Engineer: A binder for this YafO family toxin, from a type II toxin-antitoxin system of Betaproteobacteria, faces a site that mixes acidic, basic and aromatic side chains. How does a small protein complement all three?

The target is MATISTTQILENHFQSTGANLQRFVADFAQWKDAGSAGEDDFYEFGKDSAYVAPRVNCEKNILRHVHIVPILDENALKKWNRKWEQFGRRTSDRVLVYVNDGGDKFLLIAVLEEPDAHEIAEMKTQQHRERMELFAQIAEEFIYNGKIIA

The starting minibinder is GLTLRERVIALHKEVMKIQRAIKEKTPNLEVAGDDEPWTEEDDKKLEKLAGAAGVDYEKFKKLLDKLDKDQAEWLRNQ

Backbone model:
């Protein structure tokens, strides 16, 4: 059974947009508990994969992101509704950055919003690199020290 | 009565059942790629894929249109 924690970054983001964090956390937990057999039943979550970079404690593929239902781009939303496994898993330029501790504990770190989610993850600017490296530092403290530093 | 969120989730599940049926019949056909917008050409491809899979496209399109409508309403109320 997944145990979900959140960062202050994520809490502040949900507060600023008025979105329901408790519902989102509950949905994430249920999605993870469903496993591959039931994961397609969750409207909000799409393609889920690891970032090759940045590394967490010198290991790649630790920080993760899942695409989430887009809310700003109407065409992206139409595509979300019309594209599924045959056509690739659902993708959007809106992602939840998160990490798993290797067991049943998850830390939800931040939502990267449309239209910049993938551009930020490419880390081509100093600002984007600093942001992604902060997420890696947050993930490291969670995994190795059981602490939520942001 | 279902809440708006429950209706959106239920519509999504019905759409996914149909999409899985299409995939089982047309496993090598694709629509818009990950980095491409959805266009009218993709609508035509979807109709063709549905037809090849024996899916009633008019019913499928009605489900998609209702999902789009209910989802837009849900997002306005967030």
């Amino acid at each position: 059974m997944a145990t979900i924690s959140t960062t202050q970054i994520l809490e502040n983001h949900f507060q600023s947009t008025g979105a329901n964090l408790q519902r989102f956390v509950a949905d994430f937990a249920q999605w993870k508990d469903a496993g591959s057999a039931g994961e397609d039943d969750f409207y909000e979550f799409g393609k889920d994969s690891a970032y090759v970079a940045p590394r967490v404690n010198c290991e790649k593929n630790i920080l993760r992101h899942v695409h989430i239902v887009p809310i700003l781009d109407e065409n992206a939303l139409k595509k979300w509704n019309r594209k599924w496994e045959q056509f690739g898993r659902r993708t959007s330029d809106r992602v939840l950055v998160y990490v798993n501790d290797g067991g049943d504990k998850f830390l939800l770190i931040a939502v990267l919003e449309e239209p910049d989610a993938h551009e930020i993850a490419e880390m081509k600017t100093q600002q984007h690199r600093e942001r992604m490296e902060l997420f890696a530092q947050i993930a490291e403290e969670f995994i190795y020290n059981g602490k939520i530093i942001a | 009565g279902l809440t708006l969120r429950e209706r959106v989730i239920a519509l999504h599940k019905e759409v996914m059942k149909i999409q899985r049926a299409i995939k089982e019949k047309t496993p090598n056909l694709e629509v818009a790629g990950d980095d491409e917008p959805w266009t009218e050409e993709d609508d035509k491809k979807l109709e063709k894929l549905a037809g090849a899979a024996g899916v009633d496209y008019e019913k499928f399109k009605k489900l998609l249109d209702k999902l789009d409508k209910d989802q837009a309403e849900w997002l306005r109320n967030q």

Analyst: Initially, binder helix 1 runs across target D40, Y43 and W84, a loop follows target K79 and K83, and helix 3 meets target Y43, N81 and R82. Every structure and outcome here is computed by a prediction model, not measured in an assay.

Engineer: What does E36->D do in the binder's loop?

Analyst: Predicted binding is essentially unchanged. Either residue hydrogen-bonds to target K79 through its backbone, so side-chain length probably matters little. The starting design remains the incumbent, our best so far.

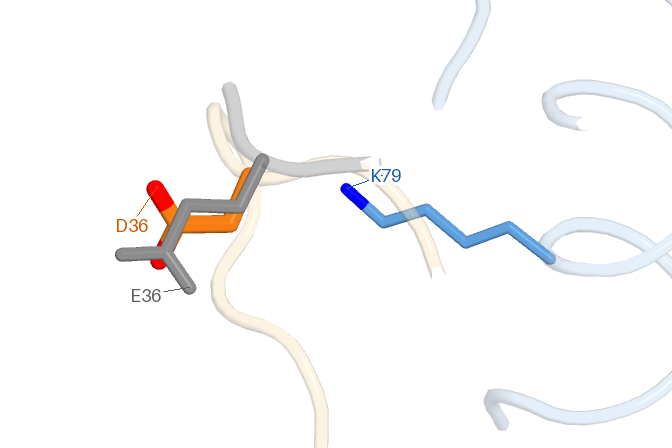
E36->D beside target K79, with the old side chain gray, the new one orange and the target's residues blue. In every panel, a dashed line is a polar contact in that particular model; only those that persist from model to model count as bonds in the text.

Engineer: And V15->T, W38->D and D68->Y together?

Analyst: They are predicted to destabilize the complex severely, leaving no reliable pose. In the incumbent, V15 grazes target N81, W38 rests against target K79 and R82, and D68 bonds to both N81 and R82. Losing that packing and pairing could explain it, but no edit is isolated.

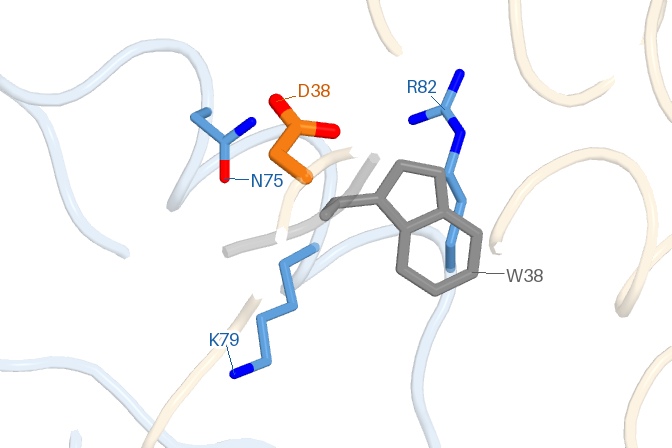
W38->D overlaid on the earlier pose, with target N75, K79 and R82.

Engineer: What about K23->Y, V31->E and W38->L?

Analyst: The modelled interface holds about level, so none is kept. Binder Y23 gives up packing with target Q86, position 31 moves from target F87 to E85, and L38 lies against target K78 and K79. Leucine may substitute for tryptophan along those lysines' hydrocarbon stems.

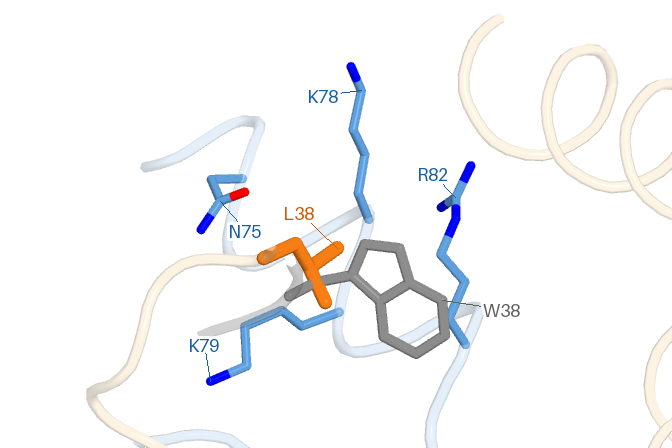
W38->L among target N75, K78, K79 and R82.

Engineer: How does D65->Q fare in helix 3?

Analyst: It is expected to make little difference and is set aside. The aspartate only brushes target R82 here, and glutamine finds no lasting partner.

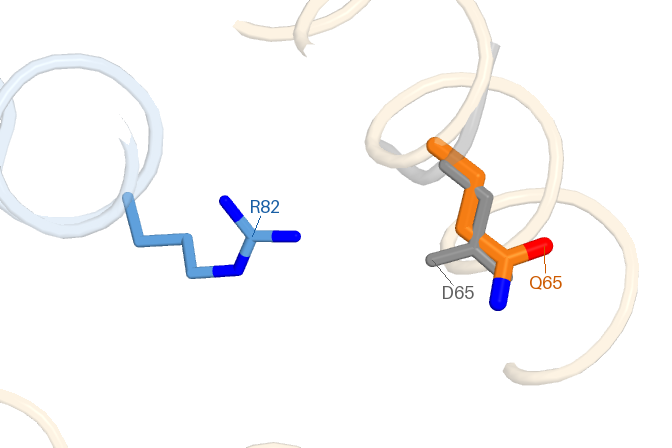
D65->Q near target R82.

Engineer: Suppose the variant carries R20->W, P37->Q and L64->W.

Analyst: The modelled interface deteriorates sharply, and the binder's placement becomes uncertain. The edits remove R20's salt bridge to target D40, replace a proline skimming target N75, and enlarge the leucine against target R82. Lost charge and crowding are both plausible causes.

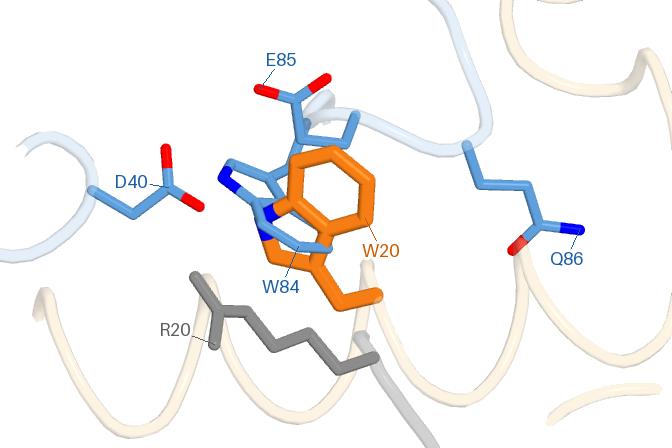
R20->W superimposed on the earlier pose, with target D40, W84, E85 and Q86.

Engineer: What happens with W74->F?

Analyst: It is predicted to strengthen binding, making this variant the incumbent. The smaller helix 3 ring still meets target Y43, which binder I9 now touches too. Binder H12 trades target R90 for D41, and R5 loses its bridge to target E44. Phenylalanine may let the helices settle better around the tyrosine.

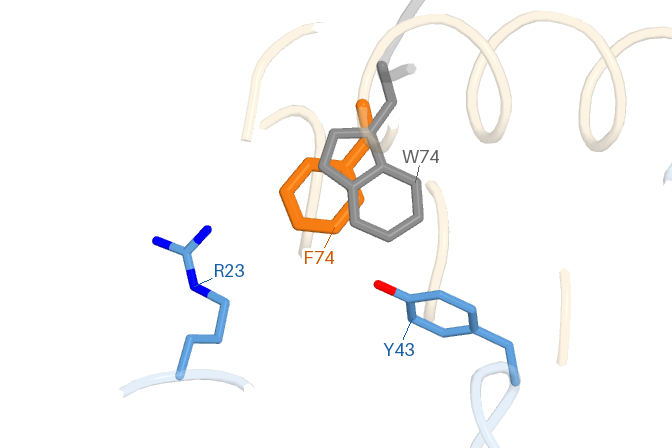
W74->F with target R23 and Y43.

Engineer: From there, what of L29->F, D43->L and L64->S?

Analyst: Expect them to hurt badly, with no dependable pose. Beforehand, the binder's L29 contacts target W84, its helix 2 D43 pairs with target K78, and its L64 leans on target R82. Disturbing any of these could be responsible.

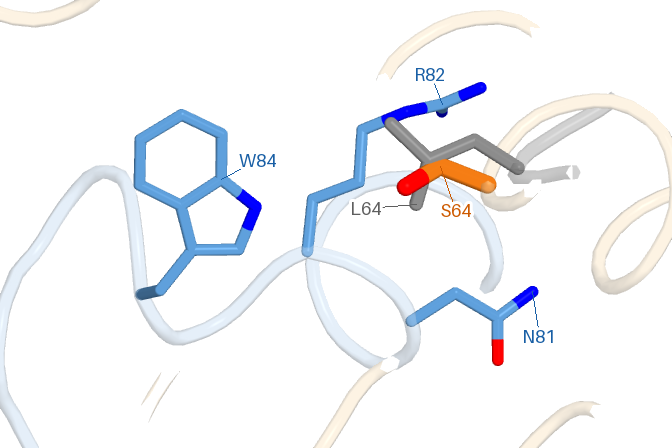
L64->S near target N81, R82 and W84.

Engineer: And L64->F alone?

Analyst: That edit is predicted to weaken binding. Phenylalanine still reaches target R82, but binder K23 loses hydrogen bonds to the backbone of target E85 and Q86. Although other contacts form, the ring may fit less comfortably than leucine.

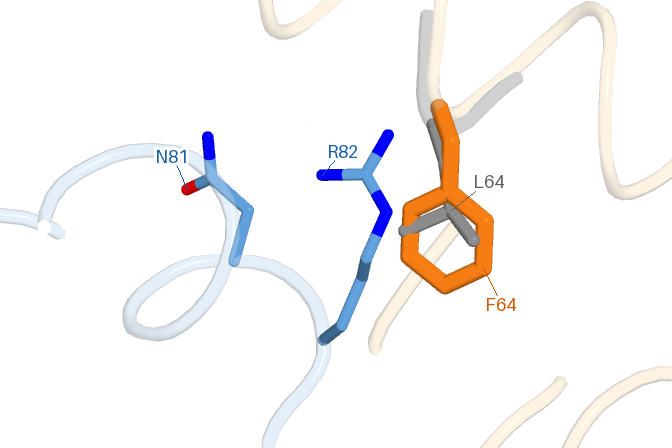
L64->F beside target N81 and R82.

Engineer: How about V8->S, M16->F and L46->K?

Analyst: A large destabilization is predicted, and the new contacts cannot be trusted. The incumbent sets V8 against target Y43, M16 against target D40, and L46 at the edge of target R82. Serine offers the tyrosine less nonpolar surface and lysine could repel the arginine, though the effects are inseparable.

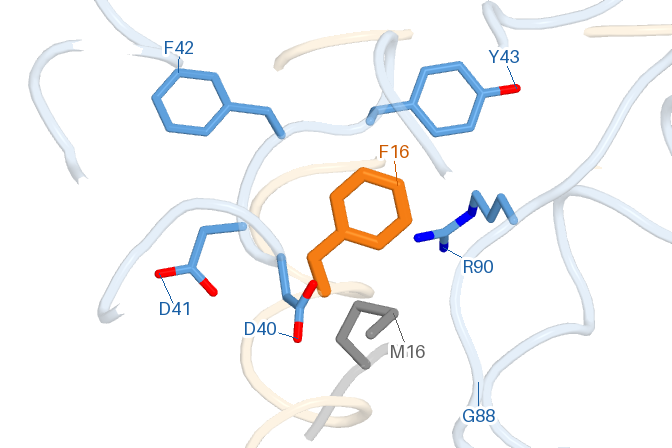
M16->F with target D40, D41, F42, Y43 and R90.

Engineer: Take K13->E, L64->I and D68->T.

Analyst: Predicted binding weakens greatly, without a credible pose. Glutamate puts negative charge where binder K13 touches target D41. Isoleucine reshapes the contact with target R82, and threonine cannot reproduce D68's salt bridge to that arginine. Each might contribute.

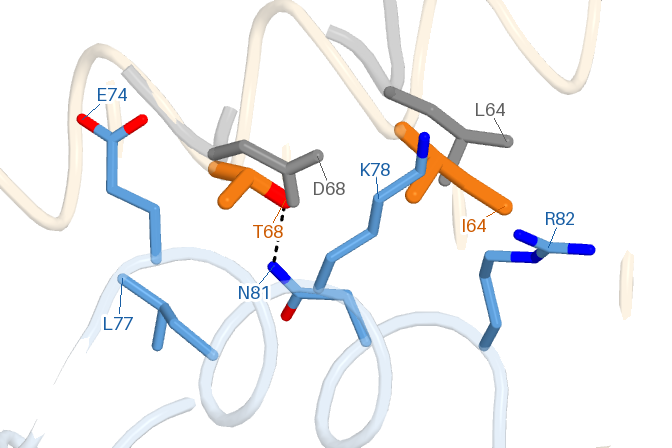
D68->T and L64->I near target L77, K78, N81 and R82.

Engineer: What follows from R5->E, T26->S and Q71->L?

Analyst: The modelled interface improves, and all three enter the incumbent. Binder R5 pairs with target D27 but sits close to the like-charged target R23, whereas E5 forms a salt bridge with R23. Binder L71 surrenders a hydrogen bond to target N81, keeps target L77 and adds packing against target Y43. Neither residue at 26 makes steady contact. Charge matching and nonpolar packing probably contribute, in unknown shares.

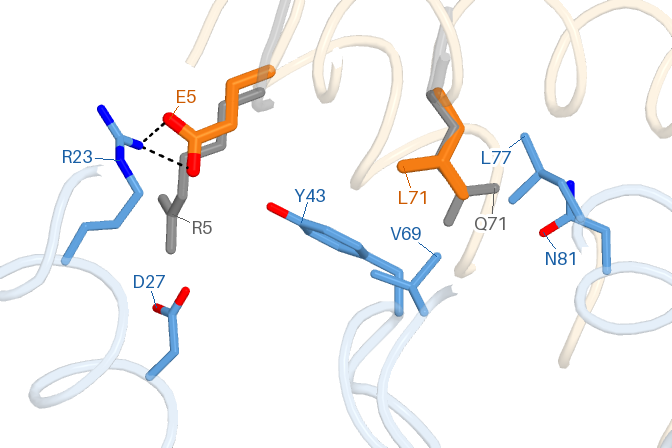
Q71->L and R5->E with target R23, D27, Y43, L77 and N81.

Engineer: What does W38->E do on that background?

Analyst: It is expected to hurt. Tryptophan spans target K78, K79 and R82, while glutamate scarcely reaches K79, and binder D43 loses its bridge to K78. Packing apparently matters more at this position than opposite charge.

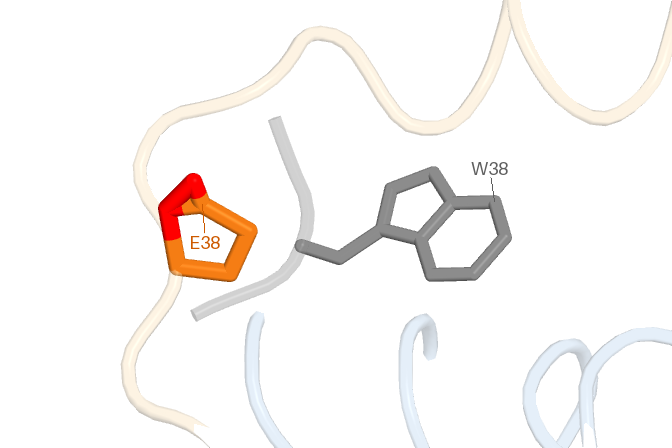
W38->E, with the old binder laid onto the new pose.

Engineer: Consider H12->L, G33->W and D65->W.

Analyst: Together they are predicted to destabilize the complex heavily. In the incumbent, H12 hydrogen-bonds to the backbone of target D40 and D41, G33's backbone bonds to target K79, and D65 now bridges to target R82. The variant shifts pose, and none of the replacements holds a contact. Lost polar bonds or added bulk could be to blame.

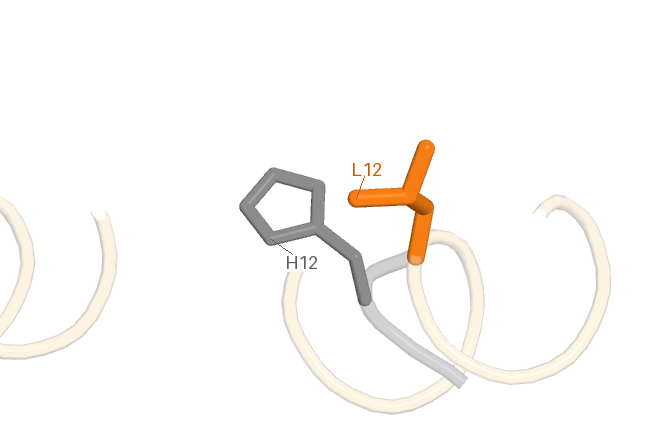
H12->L, with the old binder superimposed on the new pose.

Engineer: And P37->K in the loop?

Analyst: No real change is predicted, so the incumbent stays. Lysine, like proline, only skims target N75.

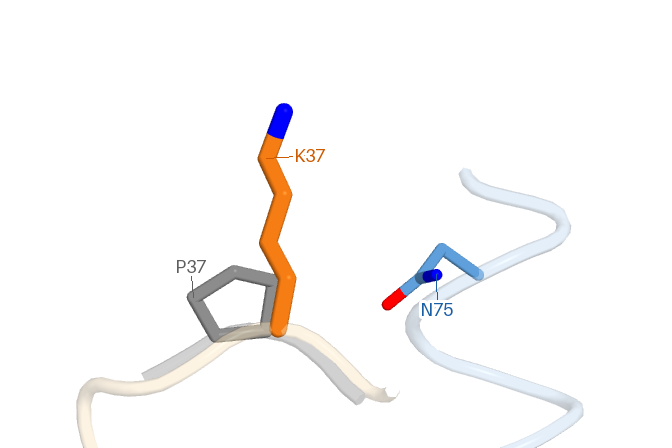
P37->K beside target N75.

Engineer: What about V55->I?

Analyst: This too is neutral in the model and is not retained. Neither side chain at this loop position steadily engages the target.

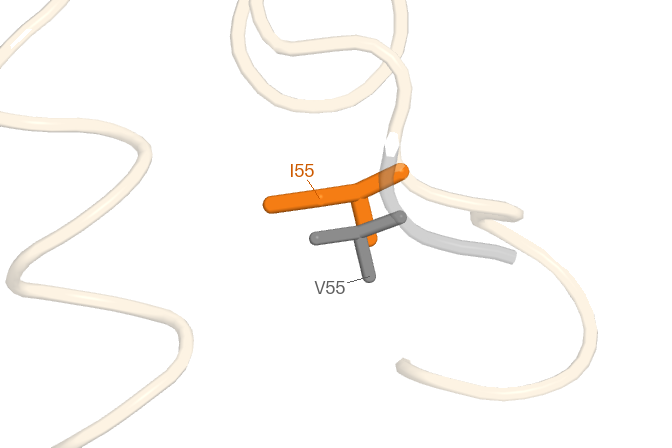
A close-up of V55->I.

Engineer: What if L11->K joins P37->K and V55->I?

Analyst: Computed binding stays about the same, and the incumbent stands. Binder positions 11 and 55 lack lasting target contacts, while K37 brushes target N75 and K79. Gains and losses elsewhere seem to balance.

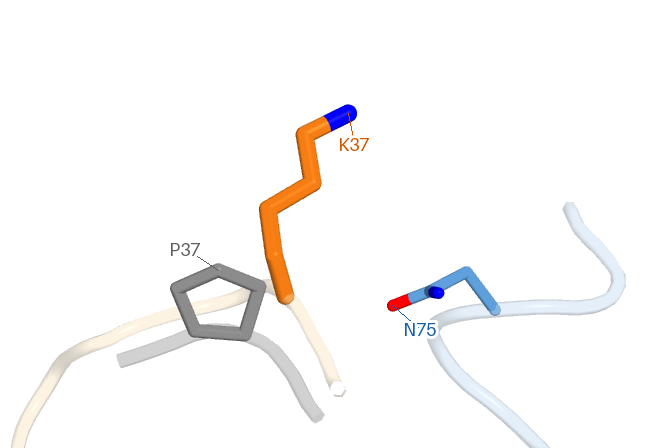
P37->K in the combined variant, near target N75.

Engineer: How does D65->Y turn out?

Analyst: It is predicted to weaken binding drastically, leaving the pose unresolved. Tyrosine cannot keep the salt bridge to target R82. Because glutamine is tolerated in the starting design, charge loss may not be the whole cause: bulk could interfere, or the bridge could matter more in this incumbent.

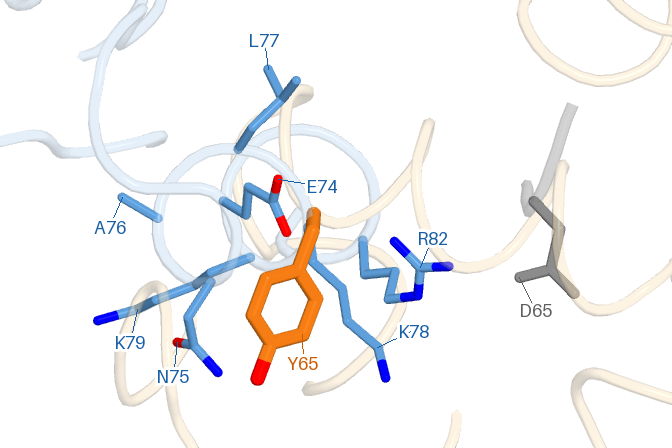
D65->Y overlaid on the earlier pose, with target residues including K78, K79 and R82.

Engineer: Which design is best overall?

Analyst: The one carrying R5->E, T26->S, Q71->L and W74->F. Its modelled interface is far better than the starting one and is predicted with confidence.

Its sequence is GLTLEERVIALHKEVMKIQRAIKEKSPNLEVAGDDEPWTEEDDKKLEKLAGAAGVDYEKFKKLLDKLDKDLAEFLRNQ

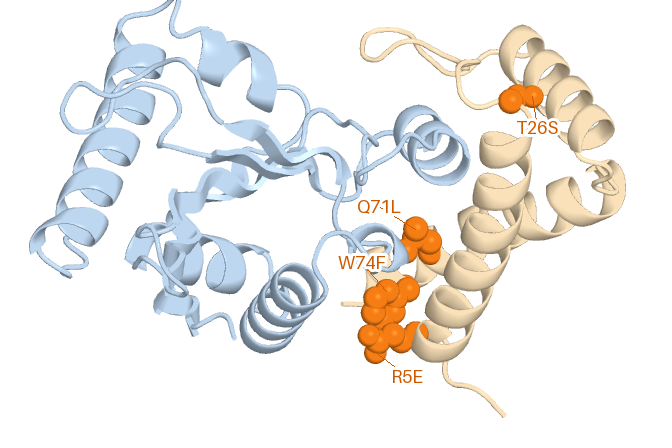
The final complex, with the target pale blue, the binder pale orange and side chains changed from the start as orange spheres.

Engineer: So what does this target want from a binder?

Analyst: The predictions favor a nonpolar cluster around target Y43, built from binder V8, I9, L71 and F74, with phenylalanine preferred to tryptophan at 74. Along helix 1, the favored design places E5 opposite target R23, H12 and R20 at target D40 and D41, and M16 and Q19 against target W84, though their individual contributions are untested.

For the target's basic stretch from K78 to K83, they favor backbone hydrogen bonds from the binder's loop, acids at binder 34, 43, 65 and 68, a hydrophobic side chain at 38, and leucine at 64. They argue against an acid at 38 and bulky aromatics at 64 or 65.